Substitutions in a Minibinder Against Imm1

The target is the immunity protein Imm1 from Nonomuraea.

Target sequence: MPELTADAAKTFITRLEQNFEDAGDWNVQPTLMLITVFAGQDPNTPGTLGVTPVFPSDWISDGQLVADALAAAGPPMLCPLVPEELQVVAVAVAYEAKVLEDPNFGKDARLLYCGLADGTLVGAGRVRGDEANVKTYAPDHPHDTTPAAVRRLAMAVLGGL

Starting binder sequence: MSELKEFIIEMIEEFAEEYPEDYEEFKEELKEYGMTIDDFIDELEEILEGEEKVIKAIYKDFKINWLFFFKLLLKRVRKRR

This is the structural model for those sequences.
Amino acid sequence: MPELTADAAKTFITRLEQNFEDAGDWNVQPTLMLITVFAGQDPNTPGTLGVTPVFPSDWISDGQLVADALAAAGPPMLCPLVPEELQVVAVAVAYEAKVLEDPNFGKDARLLYCGLADGTLVGAGRVRGDEANVKTYAPDHPHDTTPAAVRRLAMAVLGGL
Amino acid sequence: MSELKEFIIEMIEEFAEEYPEDYEEFKEELKEYGMTIDDFIDELEEILEGEEKVIKAIYKDFKINWLFFFKLLLKRVRKRR
Repeated sequence: MPELTADAAKTFITRLEQNFEDAGDWNVQPTLMLITVFAGQDPNTPGTLGVTPVFPSDWISDGQLVADALAAAGPPMLCPLVPEELQVVAVAVAYEAKVLEDPNFGKDARLLYCGLADGTLVGAGRVRGDEANVKTYAPDHPHDTTPAAVRRLAMAVLGGL
Repeated sequence: MSELKEFIIEMIEEFAEEYPEDYEEFKEELKEYGMTIDDFIDELEEILEGEEKVIKAIYKDFKINWLFFFKLLLKRVRKRR
């Protein structure tokens, strides 16, 4: 099976972040998502990718740090959620944080991180009211705790396929 | 009728319009558990309370088979019964 490329993941994550923005709400619970394709399809062909959500009540408790919840989530929890017709090609999380740097200190931000099989991470961020910014990070990038947890989880889930 | 229930109905109507054979298969599965589609909608409203923002954000990208998505939700409904 072809692996999802960073470029295709970047296109998909840009659209997914825009869907969150179009929904118009903030104070959304952290969302864990399995990015899937129908078995036998090329994940890099436009229009083949889908989302299988892991609803917040299933993986994260109120007040729990996102990184801690991601560390507790793993293949035993996630793999049974995927039907045999689908294949997971990436693992993503969407969550909110407060900006800790000027000029946007104290504003809300939406963050999405999408982990690929090789440890590549595609991140999207939007400060509330601003445009989104999307970046690709190499597998050896020194991430903070939450994106590092996404990378580890994605490698664990995708490596066990 | 709540905003969440209206949204659930909208998703089911889209499923039925786009994939009518799959929708009929799903309804037959519900019957095996003694449920009508209206019963299922009521159960979903309870189960998904508090998660409607998540569902709204991702429902436009449901590239998975709609039948499978609703079977996953049925699994959650069955765990409560």

All structures and effects described here are a structural model's predictions, plausible but untested by experiment.

Round 1. With arginine in place of binder Lys71, affinity probably stays level with that of the parent, the best design so far. Neither side chain makes steady contact with the target from this site in helix 5, which may explain the indifference. Lys71 stays.

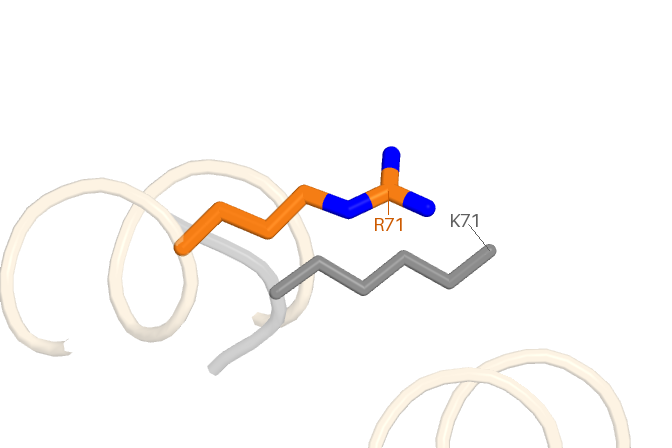
Arginine in place of Lys71, with no target residue near enough to draw; close-ups show old side chains in gray, new ones in orange and target residues in blue. These views use one predicted model apiece and draw its polar contacts as dashes; the text counts only contacts that most of the models share.

Round 2. Tryptophan in place of Phe68, also in helix 5, is expected to leave binding about as it is. Phenylalanine rests against target Pro83, whereas the larger ring meets target Phe38, apparently trading one nonpolar contact for another. The parent is kept.

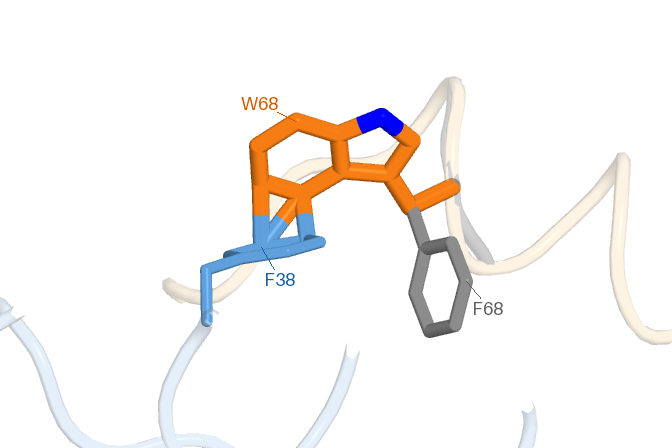
Tryptophan in place of Phe68 beside target Phe38, with the old binder overlaid on the new pose.

Round 3. Probably, methionine in place of Phe62 leaves the binder holding the target more tightly. The ring in helix 4 only grazes target Val51, while methionine packs against both Val51 and Pro53, perhaps because a flexible chain fits this surface better. Binder Asp61 also gains a backbone hydrogen bond with target Val51. This variant becomes the parent.

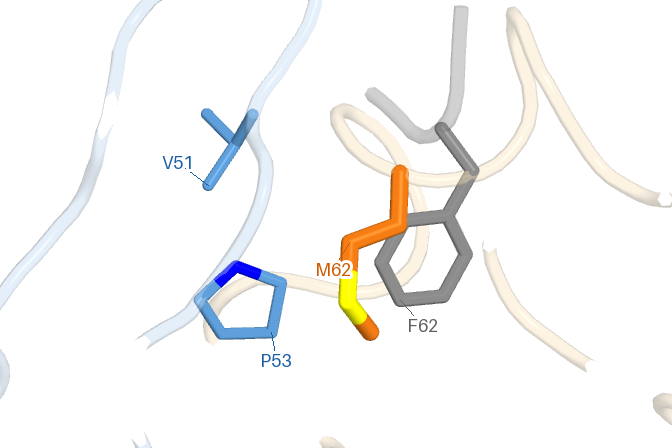
Methionine in place of Phe62, with target Val51 and Pro53.

Round 4. With methionine in place of Glu51, leucine in place of Asp61 and leucine in place of Asn65, the binder is predicted to hold about as well as the parent. Met51 gives up hydrogen bonds to target Ser57 but reaches Phe55. Leu61 loses the salt bridge to target Arg15 and the hydrogen bonds to Asn19 and Val51, while Leu65 adds packing on target Phe38 and Gly50. Nonpolar gains may offset polar losses. None is carried forward.

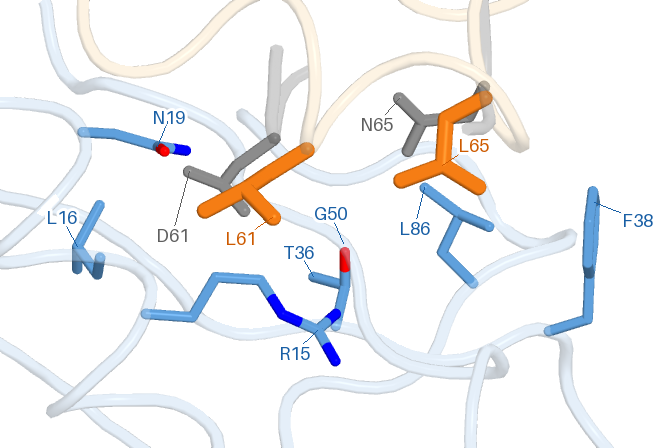
Leucines in place of Asp61 and Asn65, with target Arg15, Leu16, Asn19, Thr36, Phe38, Gly50 and Leu86.

Round 5. For alanine in place of both Val54 and Ile58, with methionine in place of Leu72, the predicted change in binding is a large decrease. In the parent, Val54 covers target Thr31 and Pro56, Ile58 covers target Phe20 and Pro53, and Leu72 also meets Pro53. The variant cannot be placed reliably on the target. Shrinking two nonpolar side chains on helix 4 plausibly hollows out the interface, though no substitution can be blamed individually. The parent stands.

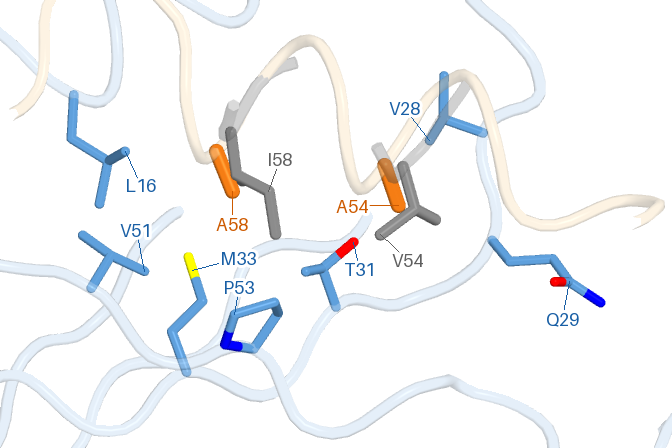
Alanines in place of Ile58 and Val54, with target Leu16, Val28, Gln29, Thr31, Met33, Val51 and Pro53.

Round 6. Introduced together, valine in place of Ile55, aspartate in place of Lys56 and lysine in place of Leu72 are a large predicted setback. The original residues respectively lie against target Phe55, brush Ala23 and pack on Pro53. Again no trustworthy binding arrangement emerges. A charge beside the nonpolar proline could be costly, as could a shorter side chain against Phe55, but their effects cannot be separated. All are discarded.

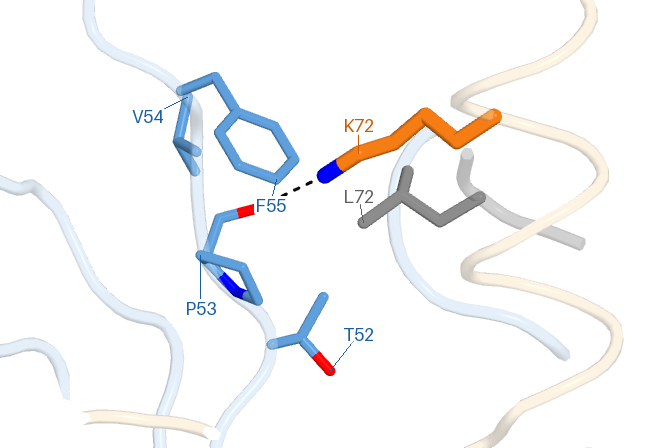
Lysine in place of Leu72, with target Thr52, Pro53, Val54 and Phe55.

Round 7. With asparagine in place of Ala57, arginine in place of Lys60 and asparagine in place of Arg76, affinity probably sinks below the parent's. Position 57 still meets target Phe20, and position 60 remains peripheral. Asn76 keeps contact with target Phe55 but loses arginine's hydrogen bond to Ser57 and salt bridge to Asp58. That loss is a plausible cause, even though binder Lys79 now pairs with target Asp58. The parent is unchanged.

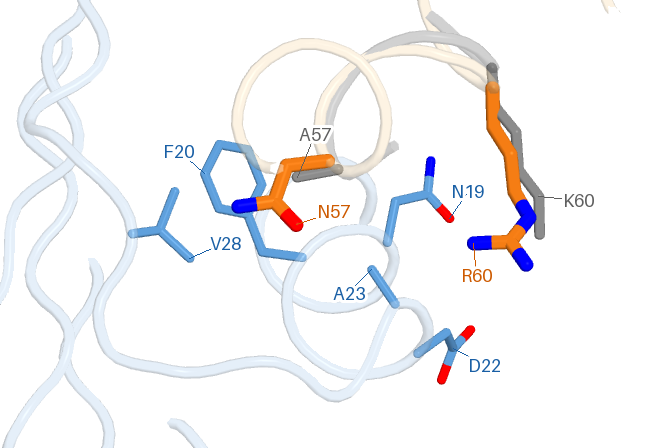
Asparagine in place of Ala57 and arginine in place of Lys60, with target Asn19, Phe20, Asp22, Ala23 and Val28.

Round 8. Alanine in place of Glu51, isoleucine in place of Lys53 and aspartate in place of Ile64 are expected to weaken binding. Ala51 loses the hydrogen bonds to target Ser57. Ile53 adds nonpolar contact but forfeits lysine's hydrogen bond to the backbone of target Trp26. Asp64 abandons the packing on target Thr48, Leu49 and Gly50. The binder also shifts, parting Ile58 from target Phe20, so the cost may be spread widely. The set is dropped.

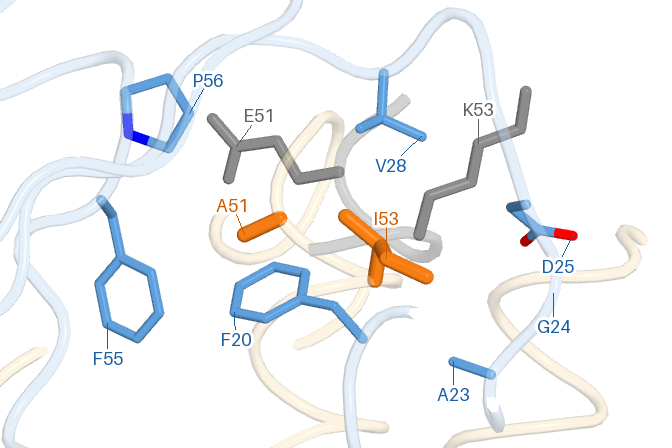
Isoleucine in place of Lys53 and alanine in place of Glu51, with target Phe20, Ala23, Gly24, Asp25, Val28, Phe55 and Pro56.

Round 9. Probably, tyrosine in place of Met62 leaves the binder holding less tightly. Tyrosine hydrogen-bonds to the backbone of target Phe12 and packs on Phe12, Arg15 and Val51, but leaves Pro53. The binder moves, and its Lys53 and Ile58 lose packing on target Val28 and Phe20, respectively. As with the original phenylalanine, a rigid ring seems to fit less well than methionine, which is retained.

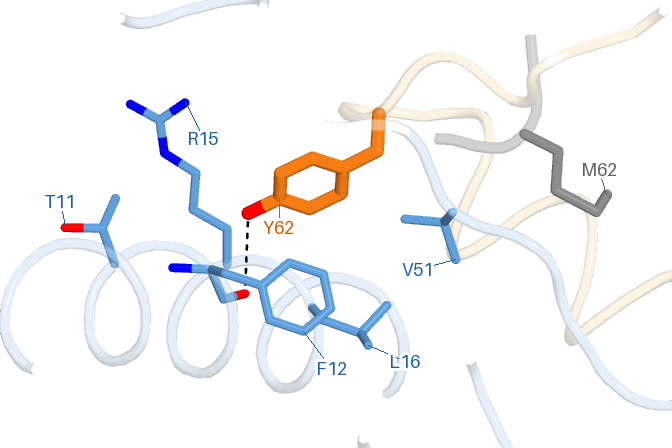
Tyrosine in place of Met62, with target Thr11, Phe12, Arg15, Leu16 and Val51, and the old binder overlaid on the new pose.

Round 10. Given glutamine in place of Ala57, the binder is predicted to hold the target much as the parent does. Alanine sits against target Phe20, while the longer glutamine reaches Val28, suggesting room for a larger residue but little reward. Ala57 stays.

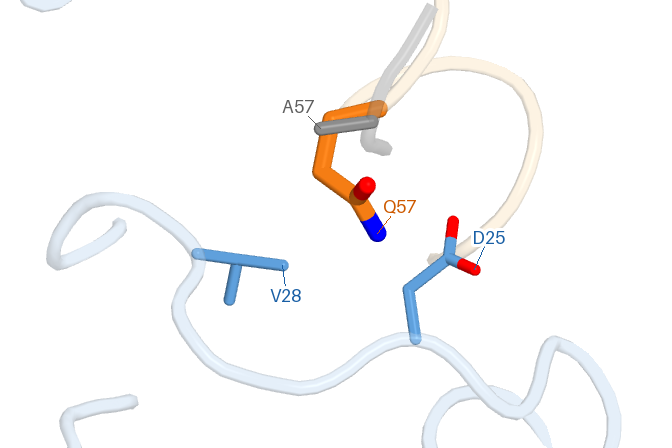
Glutamine in place of Ala57, with target Asp25 and Val28, and the old binder overlaid on the new pose.

Round 11. For tryptophan in place of Arg76, the computed change in binding is a decrease. The ring packs on target Pro53 and Phe55, but the bonds to Ser57 and Asp58 disappear, and binder Leu73 loses contact with target Phe55. Binder Lys79 again pairs with target Asp58, apparently without making up the loss. This lone substitution supports the reading of round 7, that arginine's polar contacts matter here. Arg76 is kept.

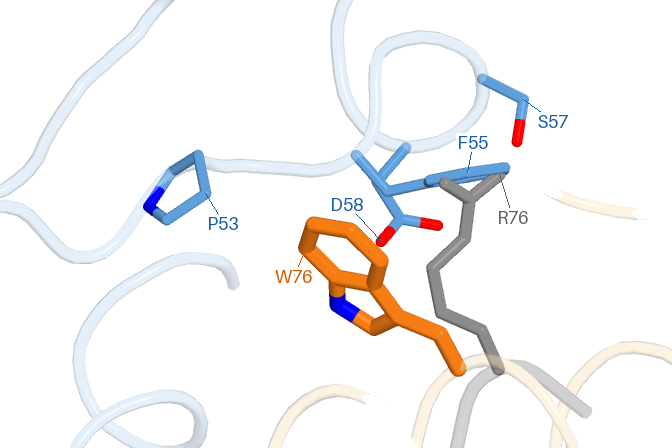
Tryptophan in place of Arg76, with target Pro53, Phe55, Ser57 and Asp58.

Round 12. Introduced together, arginine in place of Lys53, arginine in place of Lys60 and methionine in place of Asn65 are predicted to be roughly neutral. Arg53 adds a hydrogen bond to the backbone of target Asn27, Arg60 only skims target Asn19, and Met65 spreads beyond target Leu86 onto Thr36, Val37, Phe38 and Gly50. The contacts do not explain why these additions bring no gain. The parent remains.

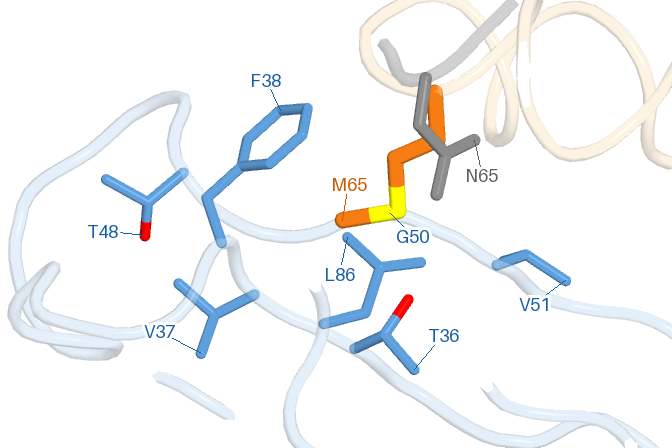
Methionine in place of Asn65, with target Thr36, Val37, Phe38, Thr48, Gly50, Val51 and Leu86.

Round 13. With glutamine in place of Glu51, glutamate in place of Asp61 and lysine in place of Ile64, affinity probably rises above the parent's. Gln51 exchanges hydrogen bonds to target Ser57 for packing on Phe55, and Glu61 preserves aspartate's polar contacts. In the loop after helix 4, Lys64 trades isoleucine's packing for contact with target Gly47, including a hydrogen bond to its backbone. Binder Asn65 gains a hydrogen bond to target Thr36, and binder Phe69 meets target Pro53. The credit cannot be divided, and all three substitutions enter the new parent.

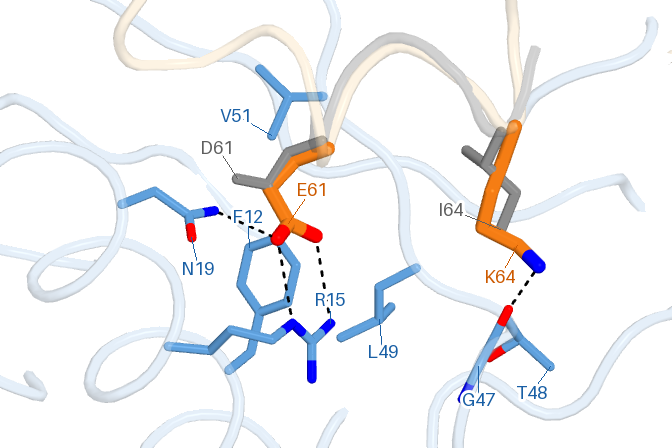
Glutamate in place of Asp61 and lysine in place of Ile64, with target Phe12, Arg15, Asn19, Gly47, Thr48, Leu49 and Val51.

Round 14. Valine in place of Gln51, tyrosine in place of Met62 and tyrosine in place of Phe69 are expected to weaken binding. Val51 keeps target Pro56 but loses Phe55, and Tyr69 meets target Pro53 as phenylalanine does. Tyr62 leaves Pro53 and makes only glancing contact with target Gly50. Given round 9, it is the likeliest cause. None is adopted.

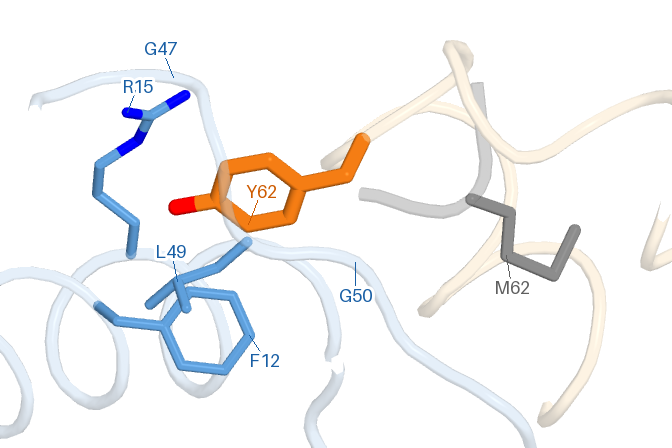
Tyrosine in place of Met62, with target Phe12, Arg15, Gly47, Leu49 and Gly50, and the old binder overlaid on the new pose.

Round 15. Probably, isoleucine in place of Val54, alanine in place of Glu61 and tyrosine in place of Phe69 leave the binder holding far more tightly. Position 54 moves from target Thr31 to Gln29, and Tyr69 stays on target Pro53. Ala61 sheds the contacts with target Phe12, Arg15 and Asn19 but keeps the packing and backbone hydrogen bond with Val51. New hydrogen bonds join the backbone of binder Gly50 to target Gln29, and binder Lys53 to the backbone of target Asn27. Helix 4 may seat better, though no single substitution can be credited. All three are kept.

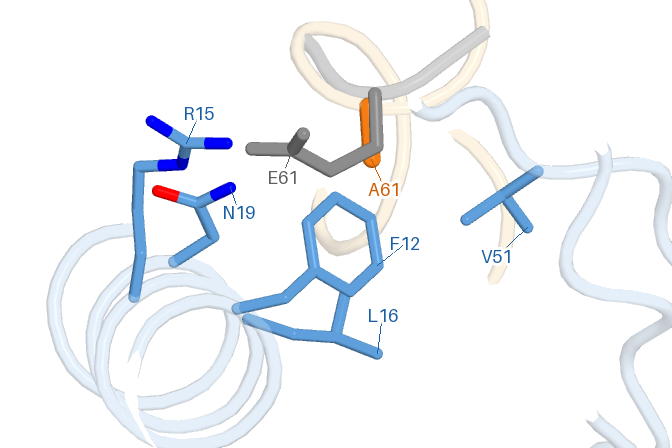
Alanine in place of Glu61, with target Phe12, Arg15, Leu16, Asn19 and Val51.

The round 15 design is the best overall. It carries Gln51, Ile54, Ala61, Met62, Lys64 and Tyr69, has a confidently modelled interface, and is predicted to bind far better than the starting binder.

Final binder sequence: MSELKEFIIEMIEEFAEEYPEDYEEFKEELKEYGMTIDDFIDELEEILEGQEKIIKAIYKAMKKNWLFYFKLLLKRVRKRR

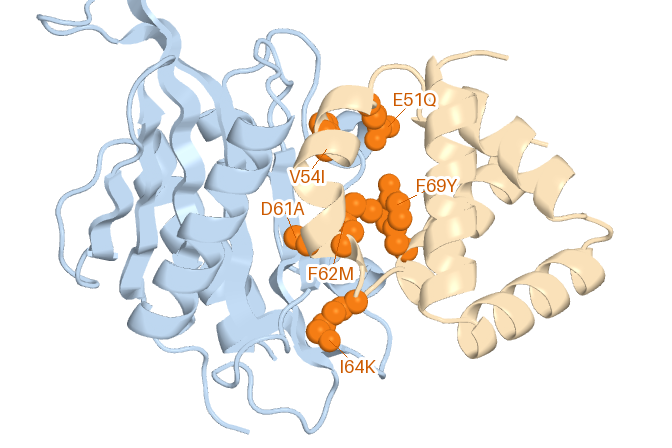
The final complex, with the target in pale blue, the binder in pale orange and side chains that differ from the start as orange spheres.

Against this target, the predictions favor nonpolar cover for Phe20, Pro53 and Phe55. The binder supplies it with Ala57 and Ile58 on Phe20, with Ile58, Met62 and Tyr69 on Pro53, and with Ile47, Leu48 and Leu73 on Phe55. A branched nonpolar residue appears to suit binder position 54, and either phenylalanine or tryptophan serves at 68. Around this core, the favored design has positive side chains: Arg76 pairs with target Asp58, while Lys53 and Lys64 reach the backbone of target loops. Alanine suffices at binder position 61, where the backbone bonds to target Val51 and the salt bridge to Arg15 appears dispensable.

The predictions disfavor aromatic rings at binder position 62 and the loss of arginine at 76. On less certain evidence from combined substitutions, they also discourage shrinking positions 54 and 58 together, or placing lysine at 72 or aspartate at 64.